Researcher: A helical surface that mixes greasy side chains with charged and polar ones asks a binder to cover the former without stranding the latter. Our target is a bacteriocin immunity protein from Methylococcaceae.

Target: MSEKDQQETLLMAIEDLKMHYQTLQNPCIALLIARYYRLLSLLNIAQNKQENYAAYAKTWLTRHINNPRHSQKIQHQLNDFIQLFEFNG

Starting nanobody: QVQLQESGGGLVQPGGSLRLSCAASGFVDSILIMRWYRQAPGEEREFVAFIFVFDGGTNYADSVKGRFTISRDNGKNTLYLQMNSLKPEDTAVYFCVALNFLPLLSWGQGTQVTVSS

A model of the two together, with the target as the first chain:
Amino acid sequence: MSEKDQQETLLMAIEDLKMHYQTLQNPCIALLIARYYRLLSLLNIAQNKQENYAAYAKTWLTRHINNPRHSQKIQHQLNDFIQLFEFNG
Amino acid sequence: QVQLQESGGGLVQPGGSLRLSCAASGFVDSILIMRWYRQAPGEEREFVAFIFVFDGGTNYADSVKGRFTISRDNGKNTLYLQMNSLKPEDTAVYFCVALNFLPLLSWGQGTQVTVSS
């Protein structure tokens, strides 16, 4: 998969995830958005874009890790997501 | 990987209905979002609808709202598109698409829908 194809796929995924996040505000979705922005920041693209994506990733990550209202159910979903990411890549 | 197989396309008169199916197989537990796209001859691919696997949340293109319904059978990993009140401008090849966690896109082969007056 080319760098261009990877960039397009990540951006499309982020837009879908943001659209869904607007309705439910599930922190697992926010962590996926943050991870996908981090992946964008690692691509061989213009440095100012890399830095912007890294900042977006940091913003999304901090917005949702420190939310004290997470239920145990949401935390289990989050842990399952993180483990799935590590196992698949 | 995920493999996708569409079915249910065909020829229908304006005002008619069709139901498209998309069967998913392979590493289906990694699927995050399932989508329908369509492409008419000489045009770019157009978003139709998607469903978010976690909670069944849906979104539709404005051109199909109120006429099309996306749904999913969790037990069989099958995506559906119920198309009602079909118009000639709905004529296109309809594609099923799955996005996984990586992310990686998987595309079906497409099924032809023809709405002919």

Modeller: Every structure and effect here is predicted, and none is measured. Mutations are in the binder, numbered sequentially rather than by an antibody scheme.

Researcher: Binder Leu32 touches the target's own Leu32, and Leu105 touches target Thr9 and Met12. How would leucine 32 to tyrosine with leucine 105 to serine change engagement?

Modeller: It weakens predicted engagement. No reliable pose emerges, so contacts cannot explain why.

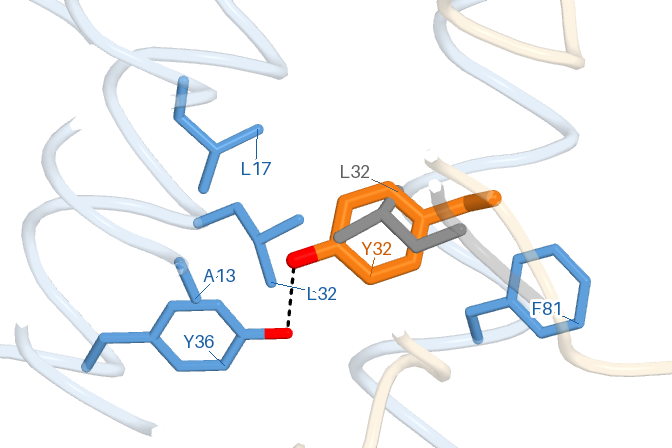
Leucine 32 to tyrosine near target Leu32 and Tyr36, with the old side chain gray, the new orange and target residues blue. Here and below, any dashes link polar atoms that lie close in one sampled model; the text goes by what most predictions agree on, which may be fewer bonds.

Researcher: In CDR2, Phe50 rests on target Asp16 and Met19, while Gly57 grazes His20. Does phenylalanine 50 to leucine with glycine 57 to tyrosine bind more strongly?

Modeller: Yes, far more strongly in prediction, making it the running best. Leu50 keeps only Asp16, while Tyr57 covers target Met19, His20 and Thr23. The ring probably fills space that glycine leaves empty.

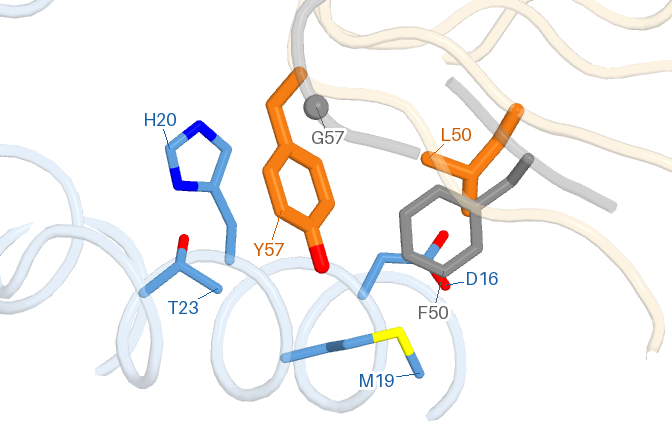
Glycine 57 to tyrosine and phenylalanine 50 to leucine, with target Asp16, Met19, His20 and Thr23.

Researcher: Is tyrosine 57 to histidine at that patch, with leucine 105 to glycine beside target Thr9 and Met12, better, worse or the same?

Modeller: Far worse, as predicted, with no dependable pose. Both mutations remove hydrophobic surface, a possible cause.

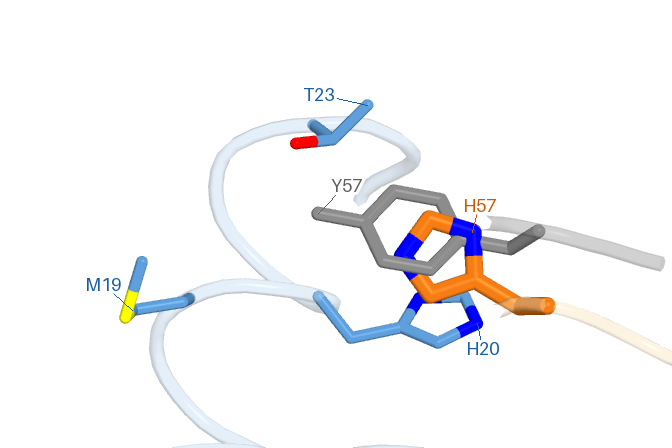
Tyrosine 57 to histidine, with target Met19, His20 and Thr23.

Researcher: Assess whether tyrosine 57 to glycine, again at that patch, with leucine 104 to serine, which touches target Met1, damages binding.

Modeller: It does; predicted binding suffers greatly. Gly57 and Ser104 only skim target His20 and Thr9, respectively, supporting the idea that the ring matters.

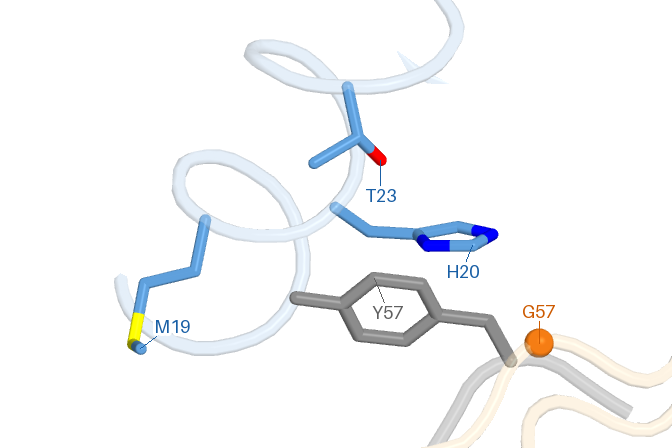
Tyrosine 57 to glycine, with target Met19, His20 and Thr23.

Researcher: Binder Arg35 touches target Met12 and forms a salt bridge with Asp16; Asp55 touches target Ile74 and hydrogen-bonds to His20. Is arginine 35 to lysine with aspartate 55 to histidine worth pursuing?

Modeller: No, it is predicted to bind far worse. The pose is uncertain, but lysine may miss arginine's forked geometry, and histidine loses aspartate's negative charge.

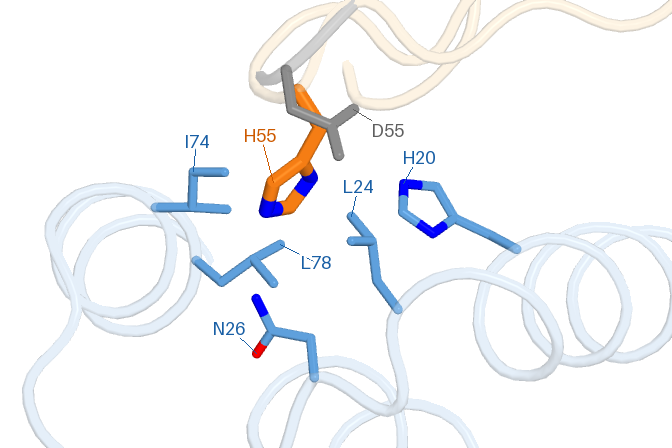
Aspartate 55 to histidine, overlaid on the earlier pose, near target His20 and Ile74.

Researcher: Binder Phe54 nestles among target His20, Ile29, Ile74 and Leu78. How would phenylalanine 54 to glutamine, with leucine 105 to phenylalanine over target Thr9 and Met12, change engagement?

Modeller: It greatly weakens modelled engagement. Phe105 keeps both partners, but Gln54 touches only target Phe81. A polar amide probably suits the largely greasy pocket poorly.

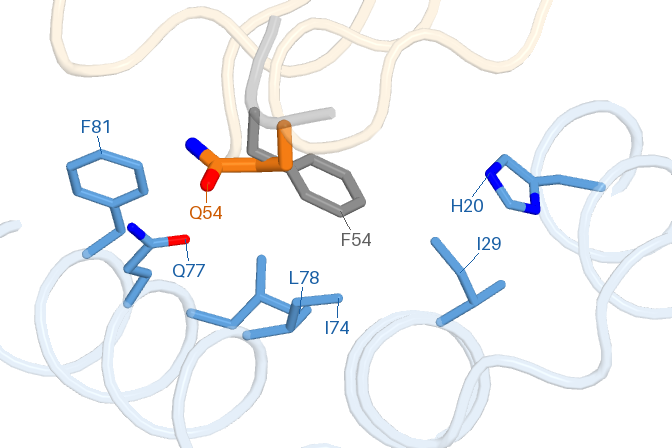
Phenylalanine 54 to glutamine, with target His20, Ile29, Leu78 and Phe81.

Researcher: In CDR3, Pro103 meets target Thr9, Leu10 and Tyr36. Does proline 103 to serine, with leucine 105 to isoleucine over target Thr9 and Met12, bind more strongly?

Modeller: No, predicted binding is much weaker. Ser103 only brushes target Leu10 and Tyr36, and Ile105 loses Met12. Proline may supply both packing and loop stiffness.

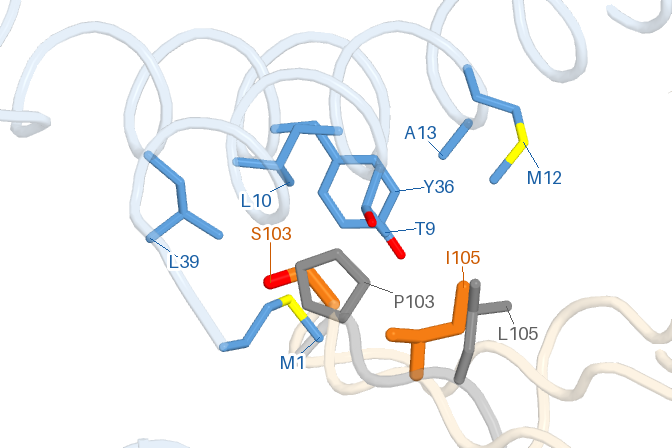
Proline 103 to serine and leucine 105 to isoleucine, with target Thr9, Leu10, Met12 and Tyr36.

Researcher: How does proline 103 to methionine at that spot, with leucine 104 to valine beside target Met1, compare with the running best?

Modeller: It is predicted to be far worse. Met103 keeps proline's partners and adds target Ala13, but Val104 disengages, and binder Tyr57 and Asn59 lose target Met19. Loop shape may outweigh added contact.

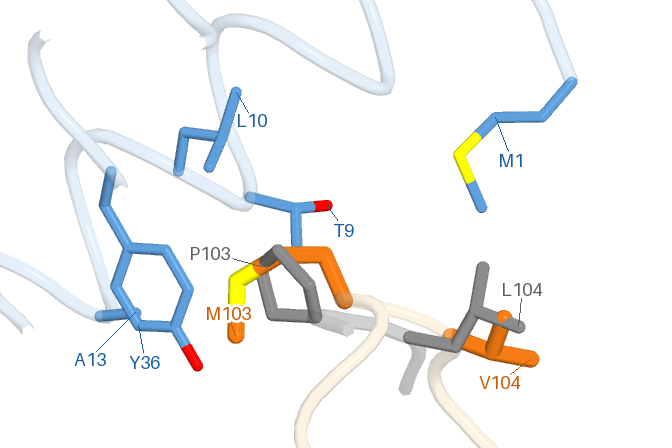
Proline 103 to methionine and leucine 104 to valine, with target Met1, Ala13 and Tyr36.

Researcher: Binder Leu99 touches target Ala13. Assess whether leucine 99 to phenylalanine, with phenylalanine 54 to isoleucine in the target's Ile29 pocket, damages binding.

Modeller: It does; computed binding suffers badly. Phe99 adds target Met12, but Ile54 holds no lasting contact, perhaps lacking the ring's reach.

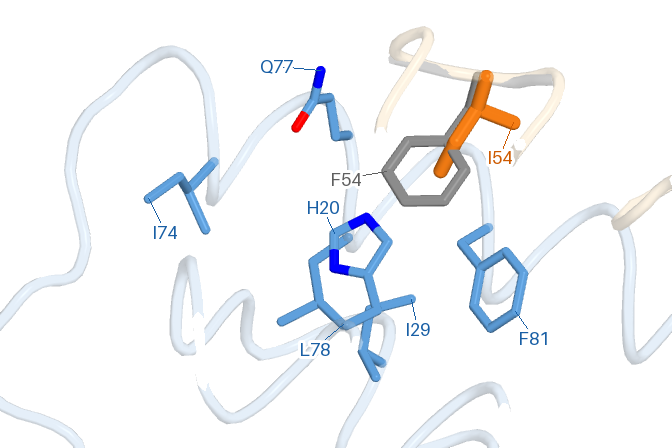
Phenylalanine 54 to isoleucine, with target His20, Ile29 and Leu78.

Researcher: Is leucine 32 to phenylalanine with leucine 99 to phenylalanine worth pursuing, where the leucines touch target Leu32 and Ala13?

Modeller: No, it is expected to bind far worse. Both contacts survive and Phe99 adds target Thr9 and Met12, but binder Ser30 loses target Phe85, and Tyr57 loses Met19. Extra bulk may shift the binder.

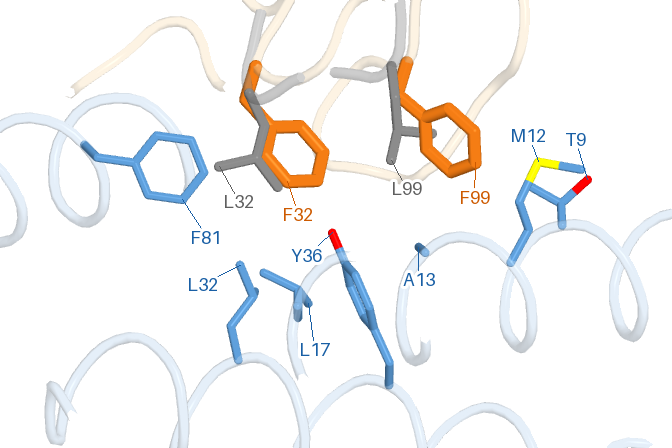
Leucines 32 and 99 to phenylalanine, with target Met12, Ala13 and Leu32.

Researcher: How would arginine 35 to asparagine, at the bridge to target Asp16, with phenylalanine 54 to leucine, in the target's Ile29 pocket, change engagement?

Modeller: It sharply weakens predicted engagement. Asn35 hydrogen-bonds to Asp16 without pairing charges, and Leu54 moves to target Gln77 and Phe81. Either change could be responsible.

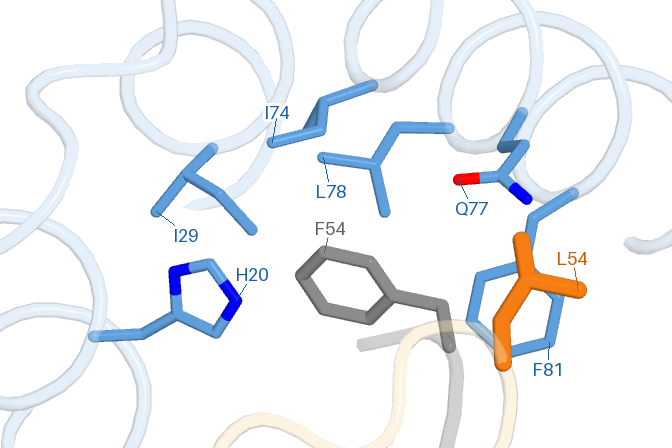
Phenylalanine 54 to leucine, with target Ile29, Gln77 and Phe81.

Researcher: Binder Leu104 and Leu105 cover target Met1, Thr9 and Met12. Does leucine 104 to glutamate with leucine 105 to glycine bind more strongly?

Modeller: No, it is predicted to bind more weakly. Glu104 finds no stable partner and Gly105 only grazes target Met1, so lost packing is the likely cost.

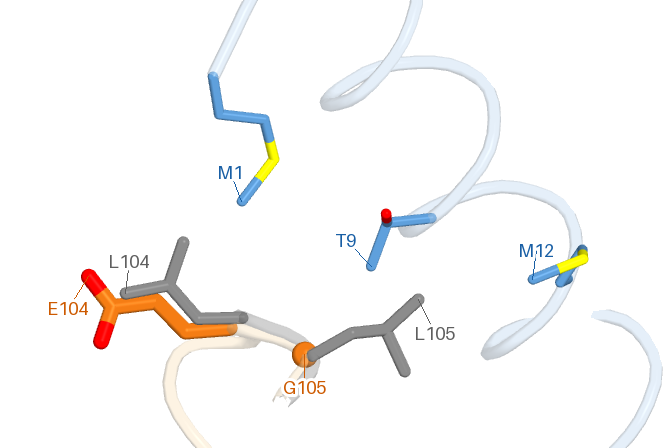
Leucine 104 to glutamate and leucine 105 to glycine, with target Met1, Thr9 and Met12.

Researcher: In CDR1, Ile33 lies against target Asp16. Is isoleucine 33 to glutamine, with leucine 104 to arginine beside target Met1, better, worse or the same?

Modeller: Better in prediction, so both mutations join the running best. Gln33 hydrogen-bonds to Asp16, while Arg104 only skims target Met1 and Thr9. An amide plausibly suits the carboxylate better than a hydrocarbon, though neither mutation appears alone.

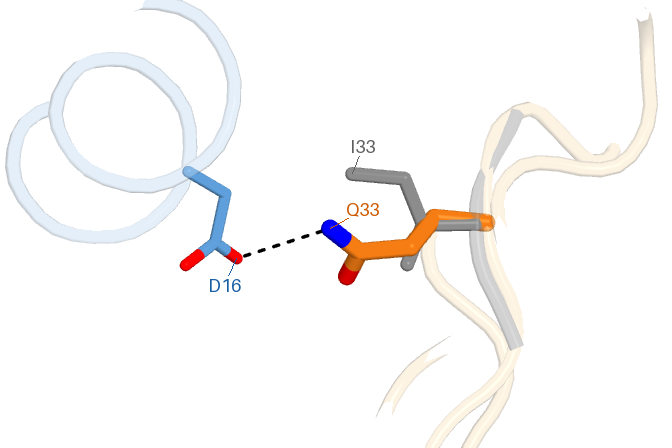
Isoleucine 33 to glutamine, with target Asp16.

Researcher: Binder Phe52 covers target Asp16, Leu17 and His20; Pro103 now meets target Thr9, Leu10, Ala13 and Tyr36. Assess whether phenylalanine 52 to asparagine with proline 103 to histidine damages binding.

Modeller: It does; predicted binding suffers severely. Without a trustworthy pose, lost packing is only a guess.

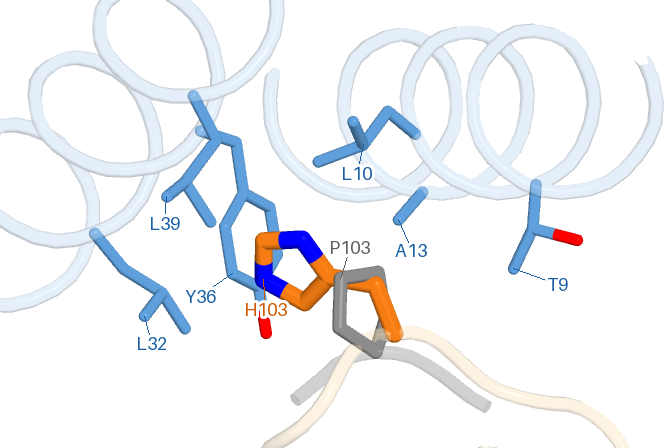
Proline 103 to histidine, overlaid on the earlier pose, near target Thr9, Leu10 and Tyr36.

Researcher: Binder Asn100 touches target Phe85. Is asparagine 100 to glutamine, with arginine 104 to lysine near target Met1 and Thr9, worth pursuing?

Modeller: No, modelled binding is worse. Gln100 leaves Phe85 and just brushes target Tyr36, while Lys104 grazes Thr9. With the chemistry conserved, side-chain shape may be what matters.

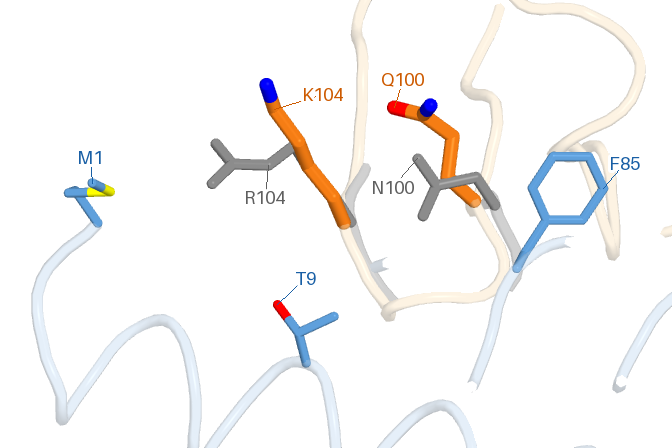
Asparagine 100 to glutamine and arginine 104 to lysine, with target Met1, Thr9 and Phe85.

Researcher: Binder Tyr57 now hydrogen-bonds to target Met19's backbone and touches His20 and Thr23. How would tyrosine 57 to glycine, with proline 103 to glycine beside target Leu10 and Tyr36, change engagement?

Modeller: It greatly weakens predicted engagement, leaving no credible pose. Glycines probably sacrifice packing and loosen both loops.

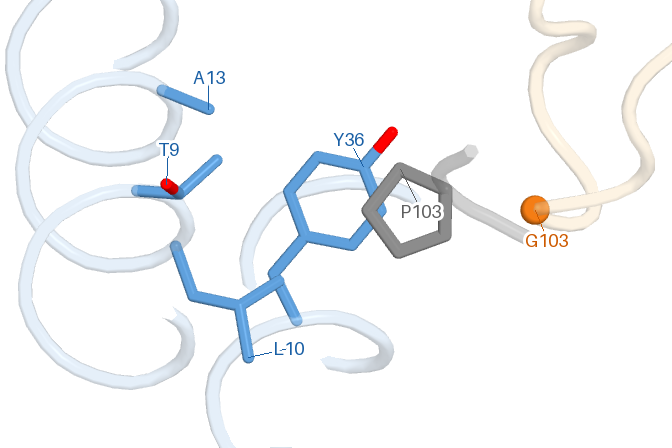
Proline 103 to glycine, with target Thr9, Leu10, Ala13 and Tyr36.

Researcher: Binder Phe101 contacts target Leu32, Phe81 and Phe85, with a backbone hydrogen bond to Tyr36; Leu105 touches target Met12. Does phenylalanine 101 to glutamine with leucine 105 to valine bind more strongly?

Modeller: No, predicted binding is far weaker. The pose is unresolved, but burying an amide in that greasy patch is probably costly.

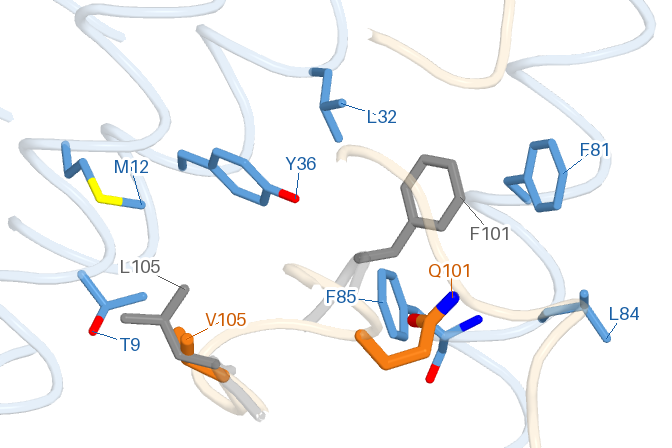
Phenylalanine 101 to glutamine and leucine 105 to valine, overlaid on the earlier pose, near target Met12, Phe81 and Phe85.

Researcher: Is phenylalanine 101 to isoleucine in that patch, with leucine 50 to phenylalanine against target Asp16, better, worse or the same?

Modeller: Better in prediction, and it becomes the running best. Ile101 keeps those contacts and adds target Ile82, Phe50 stays on Asp16, and Tyr57 trades its hydrogen bond to Met19 for packing. A branched side chain may fit the patch better, but either mutation could contribute.

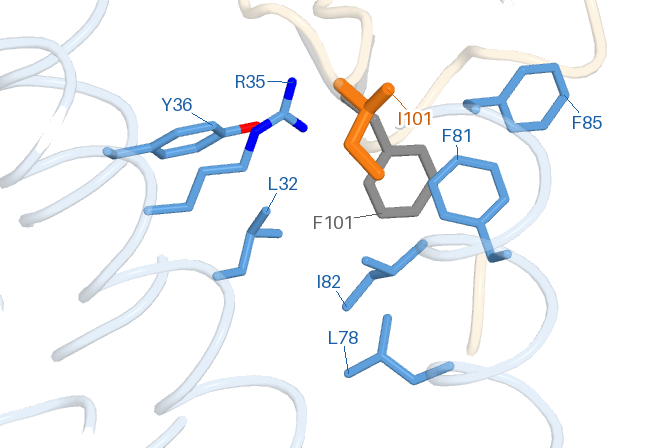
Phenylalanine 101 to isoleucine, with target Leu32, Tyr36, Phe81, Ile82 and Phe85.

Researcher: Which design is best overall?

Modeller: This one: QVQLQESGGGLVQPGGSLRLSCAASGFVDSILQMRWYRQAPGEEREFVAFIFVFDGYTNYADSVKGRFTISRDNGKNTLYLQMNSLKPEDTAVYFCVALNILPRLSWGQGTQVTVSS

It carries Gln33, Tyr57, Ile101 and Arg104, with Phe50 restored. Its interface is confidently modelled, and it is predicted to bind far better than the start.

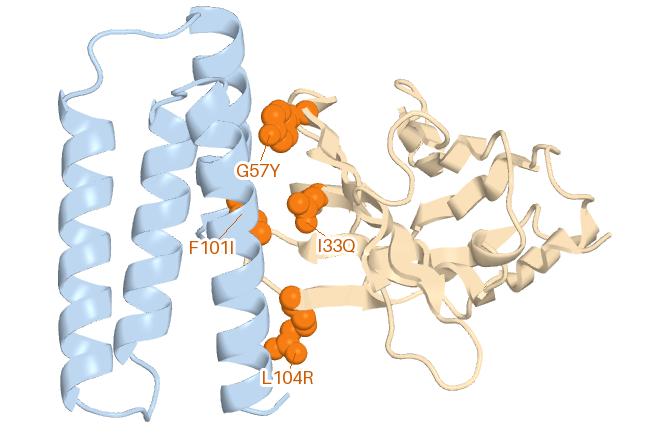
The final complex, target pale blue and binder pale orange, with side chains that differ from the start as orange spheres.

Researcher: What does this target want from a binder?

Modeller: The predictions favor polar partners for target Asp16, supplied by binder Arg35 and Gln33, and for target His20, supplied by Asp55. Around His20 they favor aromatic rings at binder positions 52, 54 and 57. In CDR3 they favor a hydrophobic residue at 101 against target Leu32, Phe81 and Phe85, proline at 103 and leucine at 105.

They disfavor removing those rings, the proline or the salt bridge, making position 101 polar, and enlarging binder Leu32 or Leu99. Because the mutations come in pairs, each preference for a single position remains an inference.